Researcher: The site on this lipocalin family protein from Psychroserpens algicola mixes hydrophobic strands with acidic side chains. How can a nanobody cover the greasy surface while satisfying the polar groups around it?

The target sequence is: MKTIKHLGLLVLALLTINCSGDDDNNSDGELTVRELLISGKWYNESVTPGSYTDCEKMSYIQFSNNGTFTIENFEIVAGNCESFGINTASFTLTNNTDITISFEGDTINAEIISITENLLTINTDNDETVVFDKIEG

The starting nanobody is: EVQLVESGGGLVQAGGSLGLSCSASGLDFDLYAMGWYRQAPGKQREFVARISRSGVTYYADTVKGRFTISRDNAKNTVYLQMNSLKPEDTAVYYCSSFRIFSPAYWGQGTLVTVSS

Structure prediction before any mutation:
Amino acid sequence: MKTIKHLGLLVLALLTINCSGDDDNNSDGELTVRELLISGKWYNESVTPGSYTDCEKMSYIQFSNNGTFTIENFEIVAGNCESFGINTASFTLTNNTDITISFEGDTINAEIISITENLLTINTDNDETVVFDKIEG
Amino acid sequence: EVQLVESGGGLVQAGGSLGLSCSASGLDFDLYAMGWYRQAPGKQREFVARISRSGVTYYADTVKGRFTISRDNAKNTVYLQMNSLKPEDTAVYYCSSFRIFSPAYWGQGTLVTVSS
Repeated sequence: MKTIKHLGLLVLALLTINCSGDDDNNSDGELTVRELLISGKWYNESVTPGSYTDCEKMSYIQFSNNGTFTIENFEIVAGNCESFGINTASFTLTNNTDITISFEGDTINAEIISITENLLTINTDNDETVVFDKIEG
Repeated sequence: EVQLVESGGGLVQAGGSLGLSCSASGLDFDLYAMGWYRQAPGKQREFVARISRSGVTYYADTVKGRFTISRDNAKNTVYLQMNSLKPEDTAVYYCSSFRIFSPAYWGQGTLVTVSS
């Protein structure tokens, strides 16, 4: 039988209690990850590996509080920046980091690396790092 | 570097058939939906067909019953079999990859001309 007087067990118990809670934006005035994620359109800014054209930076994603994911992609066609239309799907956010999109019978996963009011950085499930911002273009 | 390379375009008589293929490299092909789009002279690019990563297919109404999309994940290749071709099918056909959060990738296009 182990005699346990160590902070490690208390730290584990405290971590377990903290895992039951939401981000607390009311204490600090900071928004939760979910509140930031659903805060409006997220426009393409950069991708690694690769890059976006100015037209592709018109493309955006949006997460709605009701669990809806929206995407509109743009591409140059015959010298004009044209929309490929608006598509919708469902999403979930788990552990304040894991985004799952259910689209046309497929499952797409992404990991939030960082999020602020102005920037969202994710890793895709194809090892791309994508940065979005709030600025069209 | 992601590359999509279409092949199989050419001149064909109305009522004929043509098979297109698109080879993909530089991406994890199994994670992508693949699609075919076309652009006729003076028109906007339009959707033709898409196949999900699990193999579910979708077609524009104008090609249903005449065109078949398929994929071979072992060869990183998507195909478009076009049957009962009509002059209005004349266009540059583009292969595209689609995955939410990732940038779309596009091929250079292959010209299909259907003569009456």

Modeller: Every structure and outcome here is a prediction, with nothing measured. Numbering runs sequentially along each chain, without an antibody scheme. Each design is compared with the incumbent, the best so far.

Researcher: If we introduce L to N at position 31, in CDR1, should we expect improvement?

Modeller: Yes, improvement is expected, and N31 is carried forward. Leucine only rests against target N126, whereas asparagine hydrogen-bonds to it, probably a better match for that amide. Binder R99 also gains contact with it.

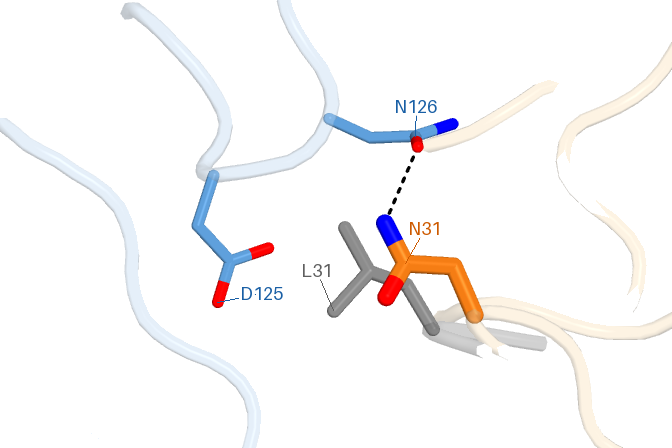
L to N at position 31 near target D125 and N126, with the old side chain gray, the new orange and target residues blue. Here and below, any dashes link polar atoms that lie close in one sampled model; the text counts only contacts that most of the models share.

Researcher: Is R to D at position 53, in CDR2, predicted to beat the incumbent?

Modeller: No, it is a large predicted step backward. Arginine lies against target D106 and makes hydrogen bonds to it and T107. Aspartate puts a like charge beside D106, and repulsion may explain why the binder shifts.

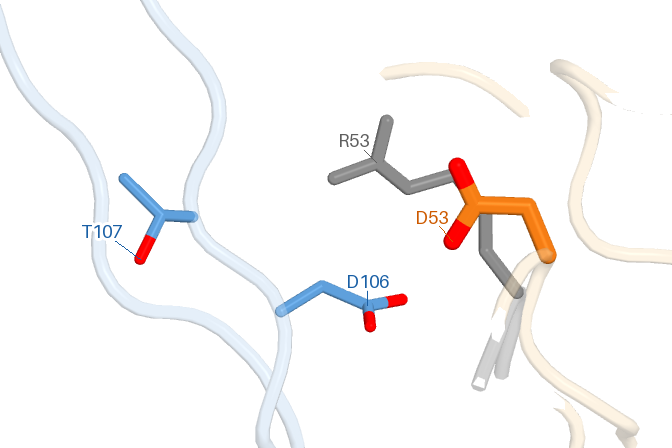
R to D at position 53, beside target D106 and T107.

Researcher: Is F to W at position 101, in CDR3, beneficial, detrimental or neutral?

Modeller: Strongly detrimental, by prediction. Phenylalanine fills a hydrophobic pocket of target I61, F63, F69, I101, I108, A110, I122 and T124. Tryptophan reaches target F132 and Y52 but leaves I61 and F63, while binder Y32 and R99 lose polar contacts. The larger ring probably seats differently.

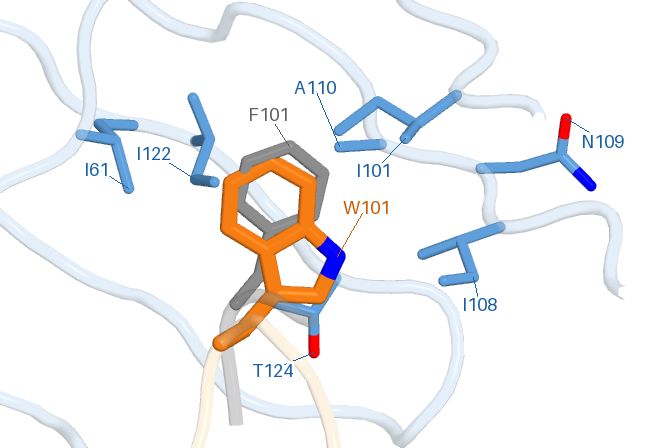
F to W at position 101, among target I61, I101, I108 and I122.

Researcher: Is S to D at position 52, in CDR2, bad news for binding?

Modeller: Yes, very bad news in the prediction. Serine grazes target E104 and D106, and aspartate grazes E104 and G105. Binder R53 loses its backbone hydrogen bond to target D106. This acidic loop probably resists another carboxylate.

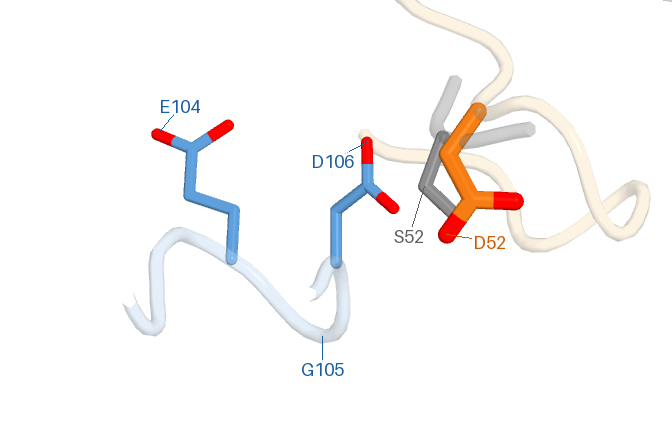
S to D at position 52, near target E104, G105 and D106.

Researcher: Should we expect improvement from S to F at position 52?

Modeller: No, expect a decline. The ring presses against target F103, E104 and D106, and binder S54 gains hydrogen bonds, but binder R50 loses its salt bridge to target E104. The bulk seems to disturb neighbouring contacts.

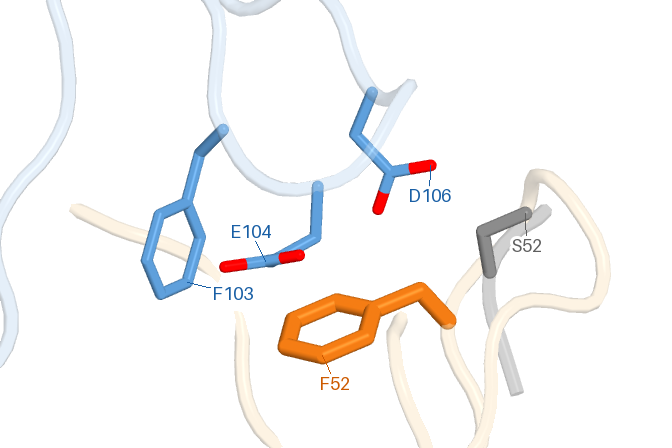
S to F at position 52, near target F103, E104 and D106.

Researcher: Does I to F at position 100, in CDR3, improve on the incumbent?

Modeller: No, it is predicted to be far worse. Isoleucine nestles among target F69, I101, F103 and I108. Phenylalanine trades I108 for I71 and A89, and binder F101 loses target T124. Shape apparently matters as well as hydrophobicity.

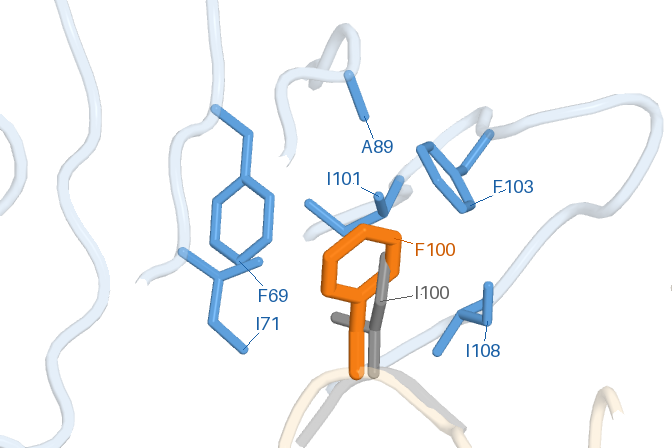
I to F at position 100, among target F69, I71, F103 and I108.

Researcher: Which label fits A to K at position 33, in CDR1?

Modeller: Detrimental, as modelled. Alanine has no lasting contact. Lysine touches target F103, hydrogen-bonds to the E104 backbone and pairs with D106. However, binder Y32 loses packing on target N126 and binder F101 loses target F63, which may outweigh those gains.

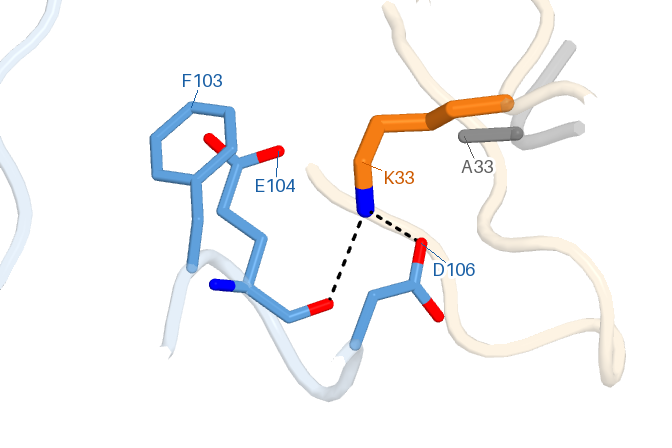
A to K at position 33, near target F103, E104 and D106.

Researcher: Is R to G at position 50, in CDR2, bad news?

Modeller: Yes, the predicted loss is large. Glycine cannot replace arginine's salt bridge to target E104. The binder shifts, and its R45, R53 and Y58 lose contacts, although CDR3 picks up others.

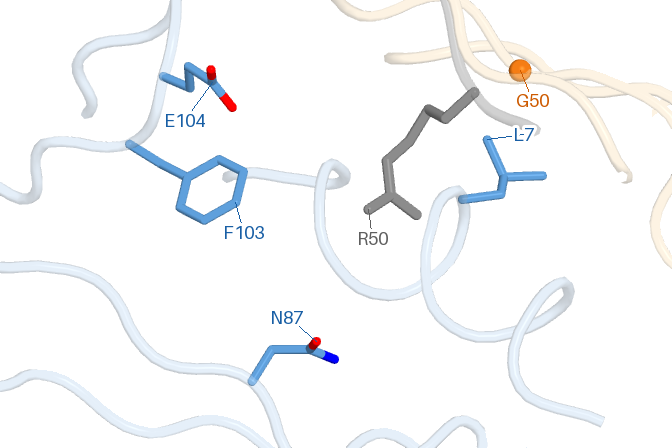
R to G at position 50, near target N87, F103 and E104.

Researcher: With R to I at position 99, in CDR3, should we expect a better binder?

Modeller: No, expect a steep decline. Arginine forms a salt bridge with target D125 and leans on N126. Isoleucine cannot make that bridge, but its placement is too uncertain to describe contacts.

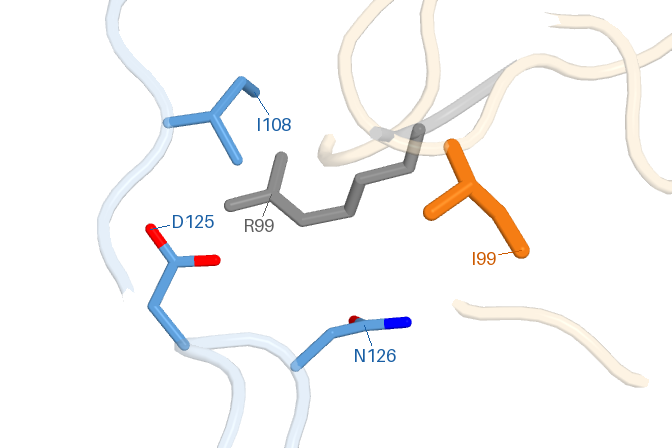
R to I at position 99, laid onto the earlier design's pose near target I108, D125 and N126.

Researcher: Is R to S at position 50 predicted to be an improvement?

Modeller: No, it is predicted to fall far behind. Serine holds no stable contact, and a new hydrogen bond from binder Y58 to target E104 does not compensate. Together with glycine, this suggests the position needs arginine's reach and charge.

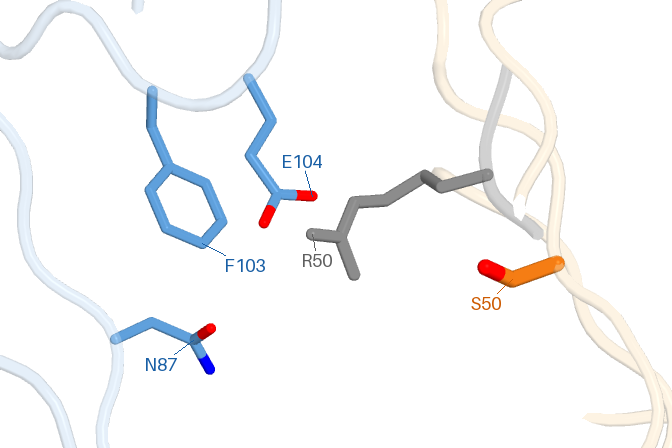
R to S at position 50, near target N87, F103 and E104.

Researcher: Choose a label for I to M at position 100.

Modeller: Strongly detrimental, in the model. Methionine gives up isoleucine's contacts for target I122. The binder shifts and forms new salt bridges, but its Y32 and R53 lose hydrogen bonds. A flexible chain may anchor the loop less well.

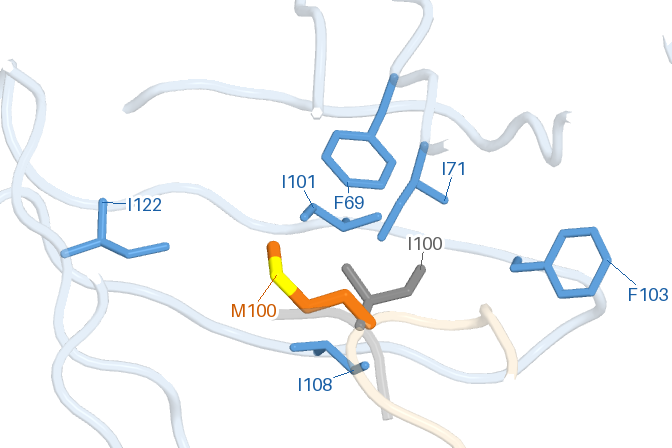
I to M at position 100, with target F69, F103, I108 and I122.

Researcher: Is I to L at position 100 bad news?

Modeller: Yes, it is predicted to be much worse. Of isoleucine's partners, leucine keeps only target I108, and the binder again moves. Since these side chains are isomers, isoleucine's branch near the backbone probably matters.

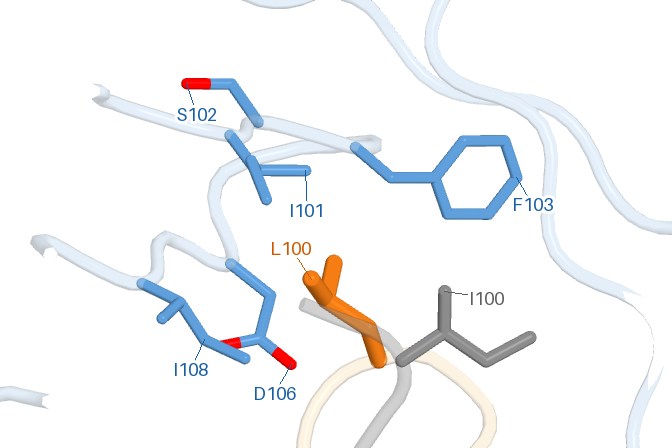
I to L at position 100 near target I101, F103 and I108, with the old binder laid onto the new pose.

Researcher: If we introduce P to R at position 103, in CDR3, should the binder improve?

Modeller: Yes, improvement is expected, and R103 joins N31 in the incumbent. Proline touches target V47 and Y52. Arginine keeps Y52, hydrogen-bonds to the S51 backbone and forms a salt bridge with E56, plausibly gaining from that extra acidic partner.

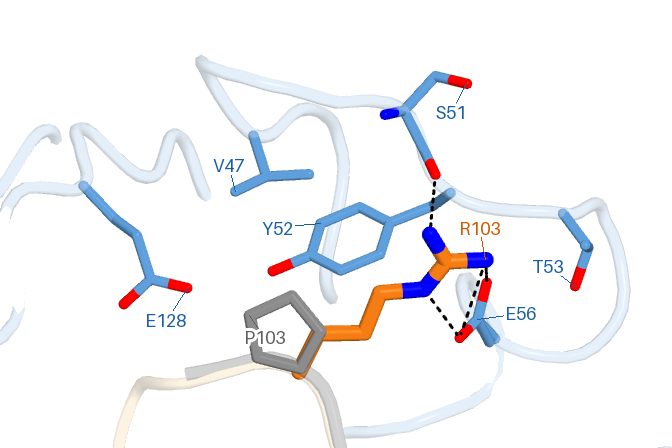
P to R at position 103, near target V47, S51, Y52 and E56.

Researcher: Does S to T at position 52 outperform this incumbent?

Modeller: No, it is a predicted step backward. Both residues only brush target E104 and D106, while binder Y32 and R53 lose packing on target N126 and D106 respectively. The local contacts do not clearly explain this.

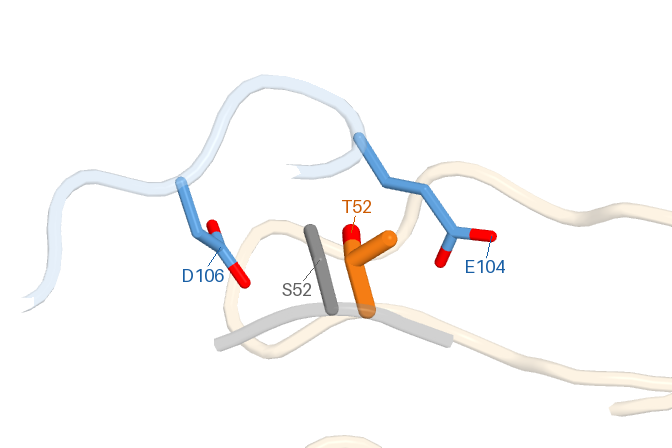
S to T at position 52, beside target E104 and D106.

Researcher: How would you label Y to K at position 58, in CDR2?

Modeller: Beneficial, by prediction, so K58 is kept. Tyrosine rests on target E104, whereas lysine scarcely reaches it or N87. Binder S52 and S54 gain hydrogen bonds to the backbone of target E104 and G105, though binder R103 and F101 shed some contacts. The benefit may be indirect, with CDR2 settling better against the acidic loop.

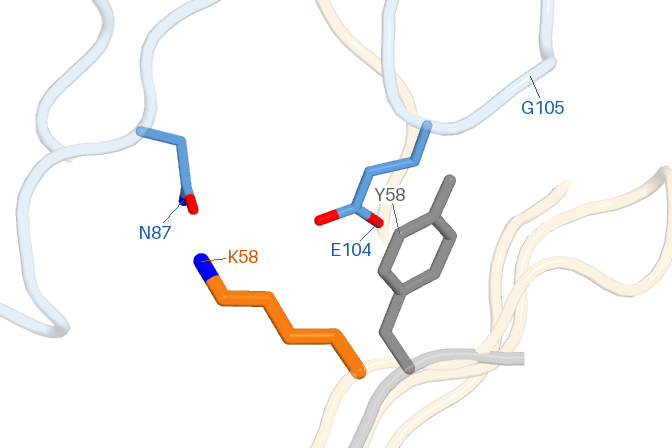
Y to K at position 58, near target N87, E104 and G105.

Researcher: Is R to Y at position 99 bad news for binding?

Modeller: Yes, a decline is predicted. Tyrosine keeps contact with target I108 and N126 and adds T124, but replaces the D125 salt bridge with hydrogen bonds. Binder N31 loses its hydrogen bond, and new salt bridges from binder R53 and K58 do not compensate. As with isoleucine, the missing charge may be the cost.

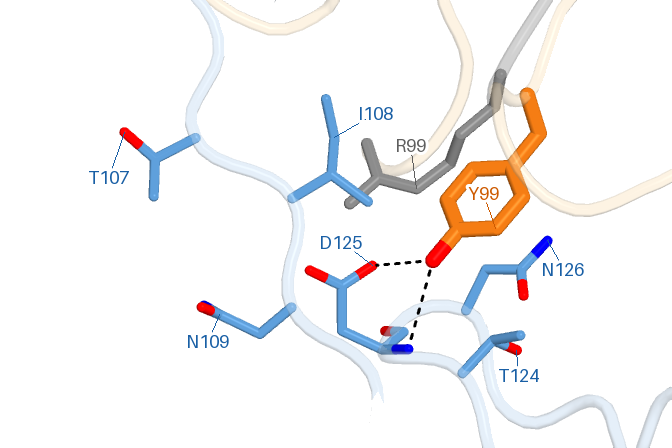
R to Y at position 99, near target I108, T124, D125 and N126.

Researcher: With K58 now present, should we expect improvement from S to T at position 52?

Modeller: No, expect no meaningful change, so serine stays. Threonine keeps serine's hydrogen bond to the target E104 backbone and adds packing on D106, while binder N31 loses its hydrogen bond. The effect of this substitution appears to depend on its surroundings.

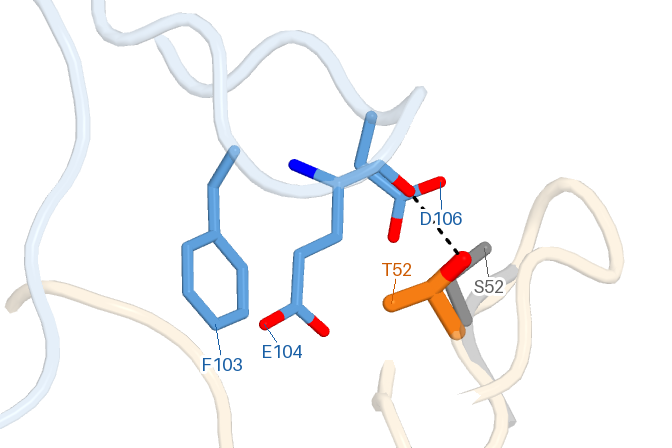
S to T at position 52, near target F103, E104 and D106.

Researcher: Is F to D at position 101 predicted to improve on the incumbent?

Modeller: No, it is a large predicted step backward. Of the pocket residues, aspartate retains only target I108 and T124, and it approaches the like charge of D125. Lost hydrophobic burial and repulsion probably both contribute.

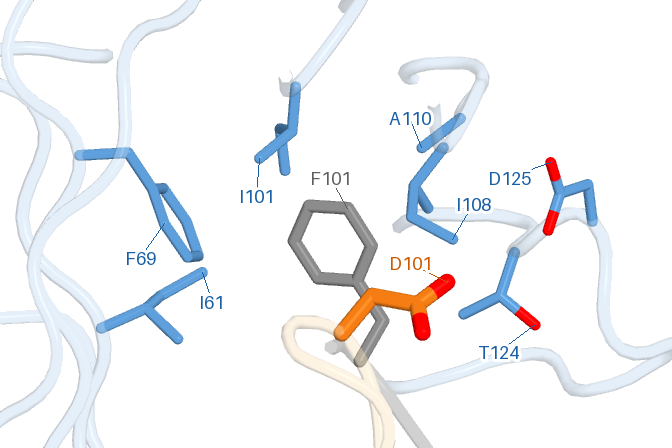
F to D at position 101, among target F69, I108, T124 and D125.

Researcher: Which design is best overall?

Modeller: The one combining L to N at position 31, Y to K at position 58 and P to R at position 103. It is predicted to be far better than the start, with a confidently modelled interface.

Its sequence is: EVQLVESGGGLVQAGGSLGLSCSASGLDFDNYAMGWYRQAPGKQREFVARISRSGVTKYADTVKGRFTISRDNAKNTVYLQMNSLKPEDTAVYYCSSFRIFSRAYWGQGTLVTVSS

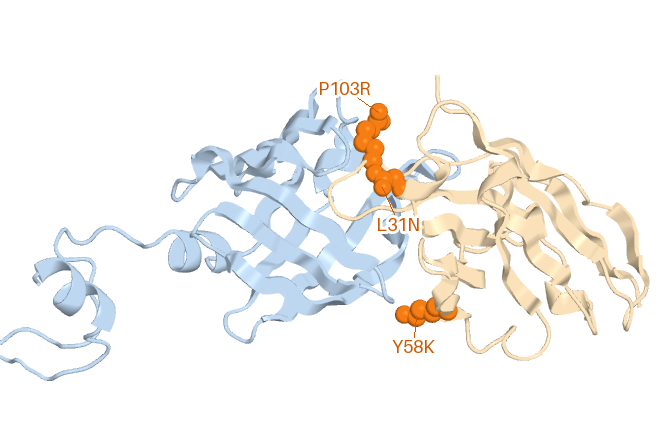
The final complex, with target pale blue, binder pale orange and side chains that differ from the start as orange spheres.

Researcher: What does this target want from a binder?

Modeller: The predictions favor a closely fitted hydrophobic core, with binder I100 and F101 against the target's strands. Binder F98 covers target F103, and framework Y37, R45 and W106 rest on target F84.

Around that core, they favor binder arginines facing target acids: R50 with E104, R53 along D106, R99 with D125 and R103 with E56. Binder N31 and Y32 hydrogen-bond to target N126, small hydroxyl residues suit binder positions 52 and 54, and lysine suits 58.

They argue against reshaping the core side chains, removing the arginines, adding bulk at 52, or placing aspartate in the pocket or beside the acidic loop. Even positive charge is disfavored at binder position 33, where it comes at the expense of existing contacts.